The target was a DUF3509 domain-containing protein from Pseudomonas.

Target sequence: MNLLLKSLTRTFQGIYNVNTERQPDRLTIVCEDLDGNVIAVRVFSDGQLRNRLLVMQVMLDLERSLLRARESLCSQSKPAPDNPCA

Starting minibinder: QPPISFFEVFKYLGKENPDLQPEVKEFLKGIQEIIESFGPGEDEEELDRKLEAYMSEHGQEFFDKLDEFPDEELDAILDQVEQQLQQ

The predicted pose of the binder on its target:
Amino acid sequence: MNLLLKSLTRTFQGIYNVNTERQPDRLTIVCEDLDGNVIAVRVFSDGQLRNRLLVMQVMLDLERSLLRARESLCSQSKPAPDNPCA
Amino acid sequence: QPPISFFEVFKYLGKENPDLQPEVKEFLKGIQEIIESFGPGEDEEELDRKLEAYMSEHGQEFFDKLDEFPDEELDAILDQVEQQLQQ
Repeated sequence: MNLLLKSLTRTFQGIYNVNTERQPDRLTIVCEDLDGNVIAVRVFSDGQLRNRLLVMQVMLDLERSLLRARESLCSQSKPAPDNPCA
Repeated sequence: QPPISFFEVFKYLGKENPDLQPEVKEFLKGIQEIIESFGPGEDEEELDRKLEAYMSEHGQEFFDKLDEFPDEELDAILDQVEQQLQQ
């Protein structure tokens, strides 16, 4: 789990904040834009966290969702020669 | 600045850990072969489908192995992946 969270945080640094909230019975992952708007939420119970394949599938889906959201931002940028995704 | 995908991290782990069990090595090699079978931006939905199927079939031992790494080693791995992607 920690590697996946660190990878997401680094991939979207400067674009989205990836935060975790650990509670006694669950782990919540909240992804926000820089303005504080929540763009994705994922919640794992302790039972779900023991299922490595489920965790990986959910984290892959979250990564893809964030990548698509970033591409949408790039598509809305003006067509300058700059690299707006950075 | 290409993004760090989970699969780039998996490739790095395979290169830097020659003592991995044969099943883990085959898993990482399979991931690399699936990625390399598609060109950049080519048929991304089919690529995702193949990677998910492959992960579901073969990934359990590899994911168990990932949980053995302490946070400091995970940070070092990600630092190396970022350096390789940027160079």

All structures and outcomes described here were computed from models of the binding interface, not measured.

The first design carried D64->K/D71->N, in binder helices 3 and 4, and ranked lower than its parent, the starting sequence. Two negative charges gave way to a lysine and a neutral amide. Neither binder could be placed reliably on the target, so no contact explained the drop.

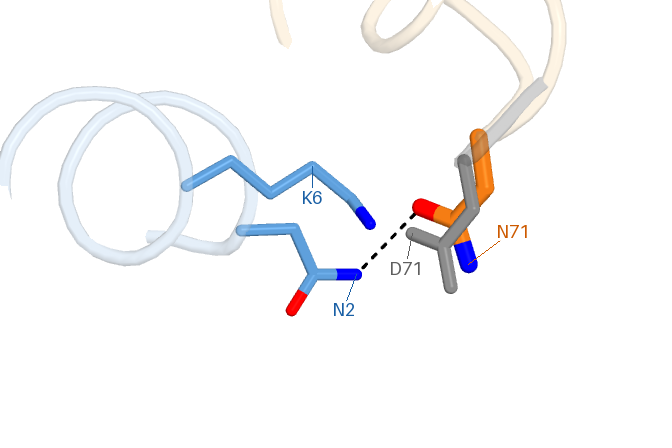
D71->N near target N2 and K6, with the old side chain in gray, the new one in orange and target residues in blue. Only one of the repeated predictions is pictured each time, with dashes for its possible hydrogen bonds; the text follows the consensus of the predictions, so the two can differ.

Q1->N, at the binder's N-terminus, left predicted affinity about the same. The side chain kept its amide and became one carbon shorter. The binding mode remained uncertain, and the parent was kept.

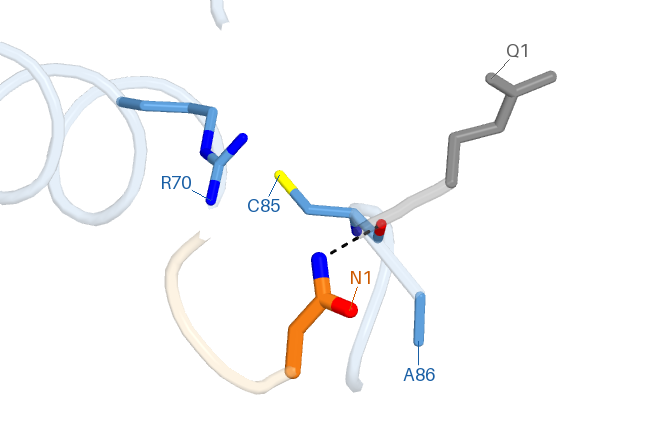
Q1->N near target R70, C85 and A86, with the old binder overlaid on the new pose.

L74->F/L78->A, both in helix 4, came out behind in the prediction. One leucine became a bulkier aromatic and the other shrank to a methyl group, but without a dependable model of either complex, the cause was unclear.

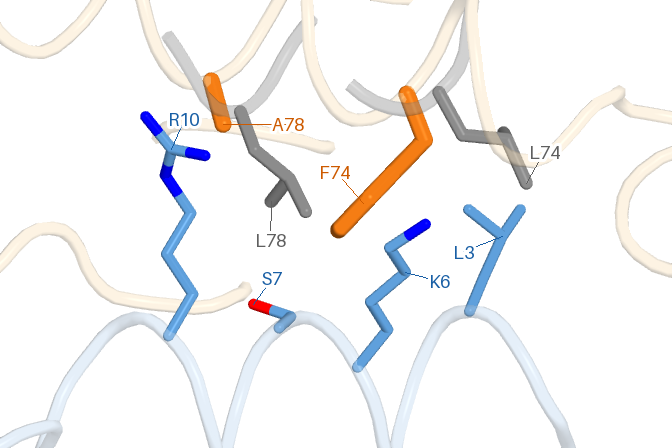
L74->F/L78->A beside target L3, K6, S7 and R10, with the old binder overlaid on the new pose.

The design with S5->N/F6->R/F63->D was predicted to bind more weakly. Alongside a polar swap in the opening loop, it replaced phenylalanines in helices 1 and 3 with charged residues. The lost hydrophobic surface may have mattered, though the binder's placement was still unresolved.

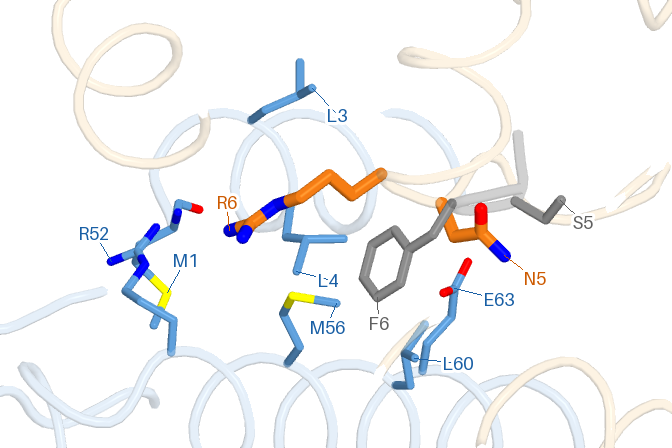
S5->N/F6->R with target residues including L3, L4, M56, L60 and E63.

F6->S/L78->K gave a predicted loss. Greasy side chains in helices 1 and 4 became a small hydroxyl and a long, charged amine. There were no trustworthy contacts to show which substitution was responsible.

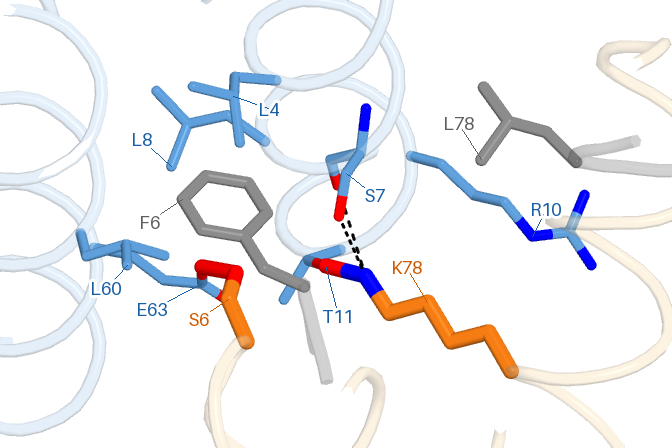
F6->S/L78->K with target residues including L4, S7, R10, L60 and E63.

With D64->L/D67->E/L78->Q, predicted affinity decreased. Helix 3 lost one acid and had another lengthened, while helix 4 traded a leucine for an amide. The complex was too uncertain to interpret.

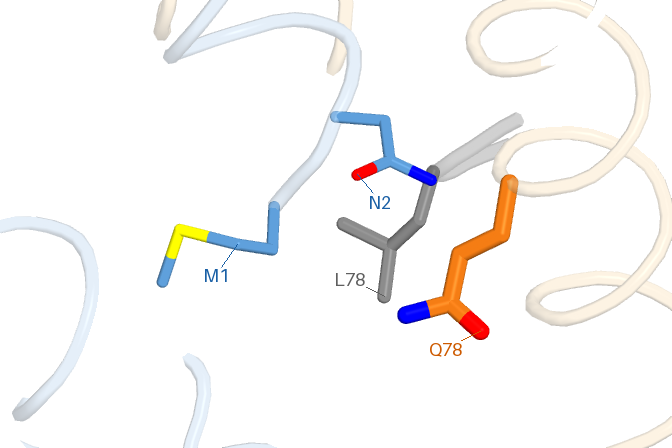
L78->Q near target M1 and N2, with the old binder overlaid on the new pose.

F6->L/G59->E/D64->L ranked lower. Binder position 6 stayed hydrophobic, and helix 3 gained an acid at one site while losing one at another. Again no clear binding mode emerged, and the starting sequence remained the parent.

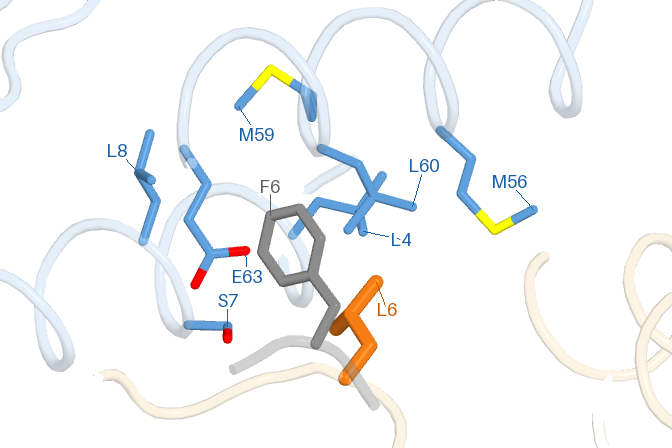
F6->L among target L4, S7, L8, M56, M59, L60 and E63.

F63->L, in helix 3, was predicted to bind more tightly and became the new parent. The binder now had a well-defined position, with its L63 resting against target R52, L53 and M56. Leucine probably fitted this patch of aliphatic side chains and arginine stem better than the larger, rigid ring had.

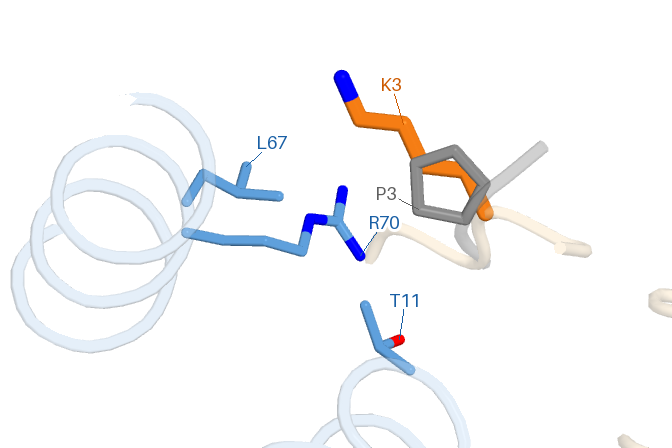
P3->K near target T11, L67 and R70.



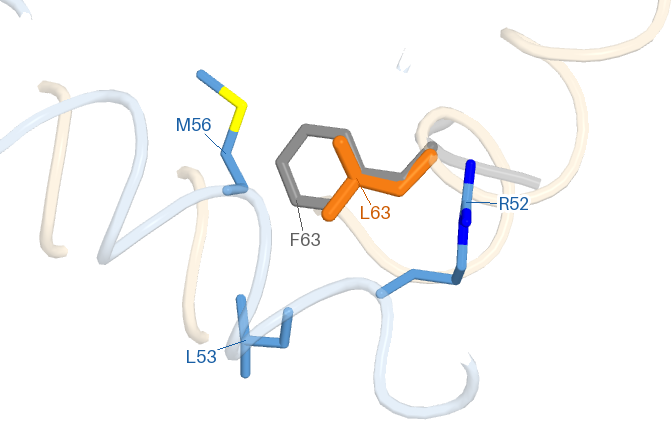
F63->L beside target R52, L53 and M56.

One further design had been made from the starting sequence just before that change: P3->K, in the opening loop, ranked level with it and was not kept. Exchanging a rigid proline for a flexible lysine had left the placement unresolved.

On the L63 parent, F6->N/L78->S came out behind in the prediction. Binder F6 had nestled among target L4, S7, L8, M56, M59, L60 and E63, with a backbone hydrogen bond to E63, while binder L78 had lain against target L3, K6, S7 and R10. The variant could no longer be placed reliably, plausibly because small polar side chains covered these surfaces poorly.

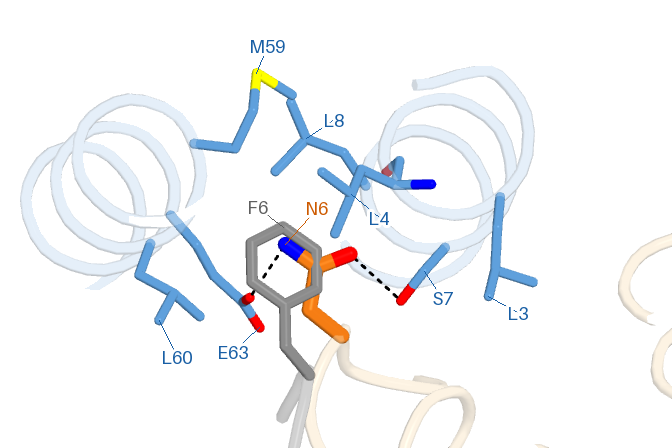
F6->N with target residues including L4, S7, L8, M59, L60 and E63.

F6->I/S56->E made little difference to predicted affinity and was not carried forward. Binder I6 touched target L3 and L4 in place of the broad patch covered by phenylalanine. In helix 3, E56 kept the serine's hydrogen bond to target Q57 and added packing against L53. Binder I4 also picked up target S7 and R10, and binder D67 reached R52. These additions may have offset the smaller footprint at position 6.

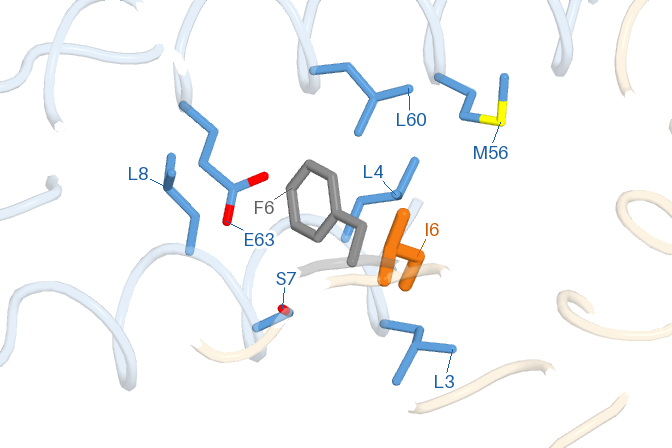
F6->I with target residues including L3, L4, M56, L60 and E63.

L78->Q alone was predicted to bind more weakly. The leucine had covered target L3, K6, S7 and R10, and with glutamine the binding mode became uncertain. This suggested that the site favored a nonpolar side chain despite its charged neighbors, since lysine and arginine both offer long hydrocarbon stems to pack against.

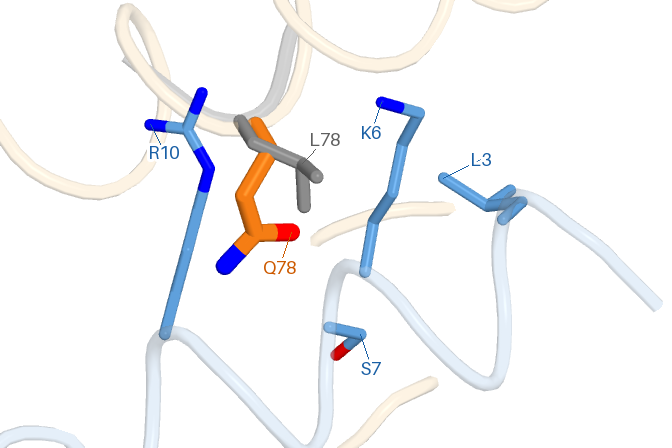
L78->Q beside target L3, K6, S7 and R10, with the variant overlaid on the parent's pose.

P3->R/F6->I produced a large predicted gain and became the parent. Binder P3 had leaned on target L67 and R70, whereas R3 touched T11 and L67 and formed a salt bridge with E63. Binder I6 sat against target L3, L4 and M56, giving up the phenylalanine's contact with E63. Nearby, binder Q1 hydrogen-bonded to the backbone of target R10 and touched T11, and binder I4 met R10. Contacts from binder F10 to target M56 and from binder D67 to target M1 were lost. Because I6 had brought no net change alongside E56, the arginine was a plausible contributor, but neither substitution was tested alone.

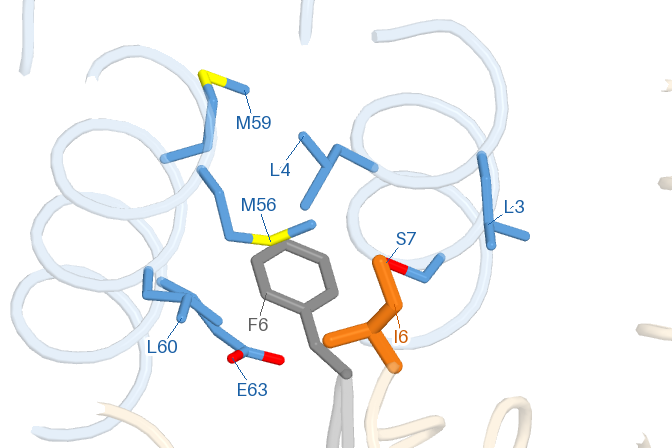
F6->I among target L3, L4, S7, M56, M59, L60 and E63.

L63->V/D64->K/D75->P ranked far lower and left no dependable placement. In the parent, L63 had packed against target R52 and L53, D64 had paired with R52, and D75 in helix 4 had formed salt bridges with K6 and R10. Valine shortened the hydrophobic contact, lysine put like charges together, and proline removed an acid while possibly distorting the helix. Any of these could have contributed.

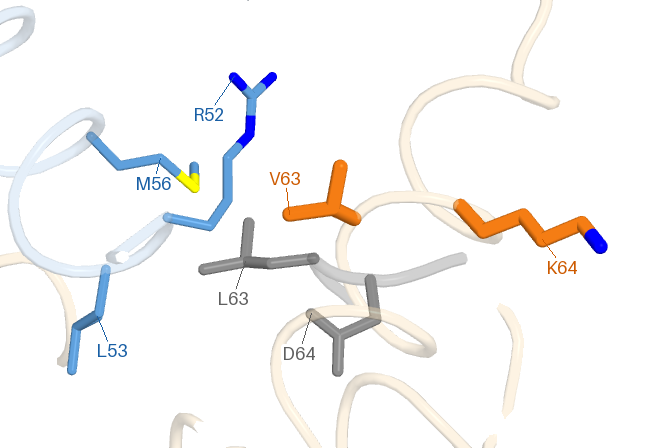
L63->V/D64->K beside target R52, L53 and M56.

With F38->L, in a binder loop, predicted affinity increased, and the substitution was kept. Neither side chain made a consistent contact with the target. Elsewhere, binder D67 regained its hydrogen bond to the backbone of target M1, and binder L74 came to touch N2. The effect was presumably indirect, and the contacts did not reveal how it arose.

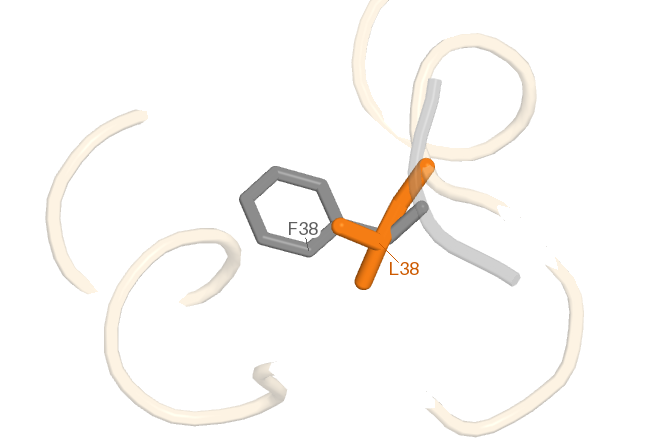
F38->L, with no target residue close enough to be drawn.

D75->R was predicted to bind far more weakly. The aspartate had lain against target K6 and formed salt bridges with both K6 and R10, and with arginine the binder had no well-defined position. Reversing the charge probably turned attraction to this basic patch into repulsion.

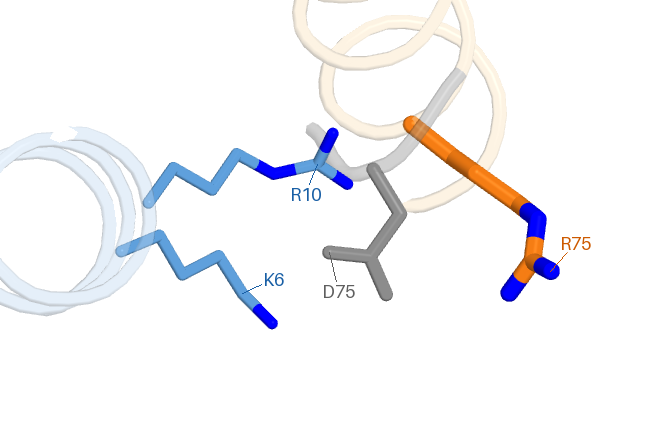
D75->R beside target K6 and R10, with the variant overlaid on the parent's pose.

F10->K/D64->N came out far behind in the prediction, and the complex became uncertain. Binder F10, in helix 1, had only grazed target L3, and D64 by then made just a marginal contact with R52, so direct contacts hardly explained a drop of this size. Lysine may have disturbed hydrophobic packing in the binder or at the interface, and removing an acid near R52 may have added to the cost.

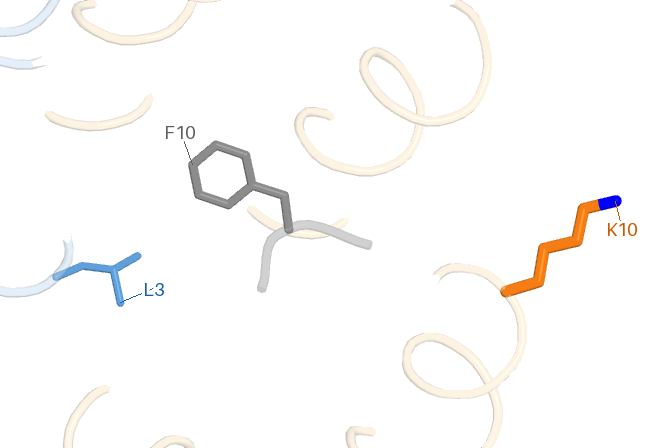
F10->K near target L3, with the variant overlaid on the parent's pose.

D64->A/L66->I/D79->L ranked higher and was adopted. In helix 3, A64 packed against target R52, which the aspartate had only brushed, while I66 made lighter contact with target L3 than leucine had. In helix 4, L79 gave up a salt bridge and scarcely reached target R10. Packing was also lost between binder L63 and target L53, binder D67 and target R52, and binder D75 and target K6. With more contacts lost than gained, the predicted gain had no clear explanation. Alanine's preference for helices may have helped, but no substitution could be credited separately.

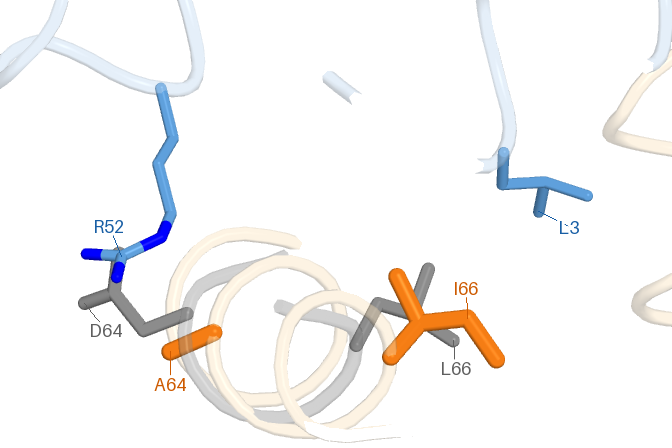
D64->A/L66->I beside target L3 and R52.

That design was the best overall. It carried P3->R/F6->I/F38->L/F63->L/D64->A/L66->I/D79->L, ranked far above the start, and had a confidently modelled interface.

Final sequence: QPRISIFEVFKYLGKENPDLQPEVKEFLKGIQEIIESLGPGEDEEELDRKLEAYMSEHGQEFLAKIDEFPDEELDAILLQVEQQLQQ

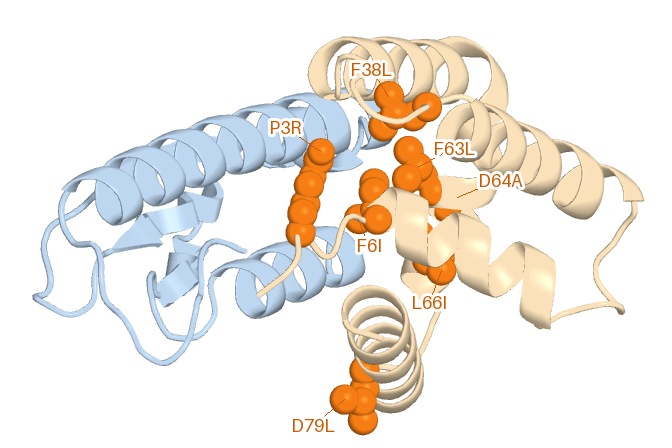
The whole final complex, with the target in pale blue, the binder in pale orange and side chains that differ from the start as orange spheres.

For this target, the predictions favored a hydrophobic center bordered by complementary charges. Binder I6, F7, V9, F10 and M55 covered target L3, L4, M56 and L60. Leucine was preferred over phenylalanine at binder position 63, against target R52 and M56, and binder L74 and L78 covered the surface around target L3 and K6. Around this center, acids met the target's basic residues: binder D75 paired with K6, E82 with R10, D67 with R52, and D48 and E52 with R64. Binder R3 supplied the positive partner for target E63.

The predictions argued most directly against a positive charge at binder position 75 and a polar side chain at 78, each tested alone. Polar or charged residues at 6, 10 and 63, and proline at 75, also looked worth avoiding, though they appeared only in combinations. Acids at binder positions 64 and 79 were dispensable, so the predictions favored keeping the nonpolar contacts and the acid facing target K6 over preserving every salt bridge.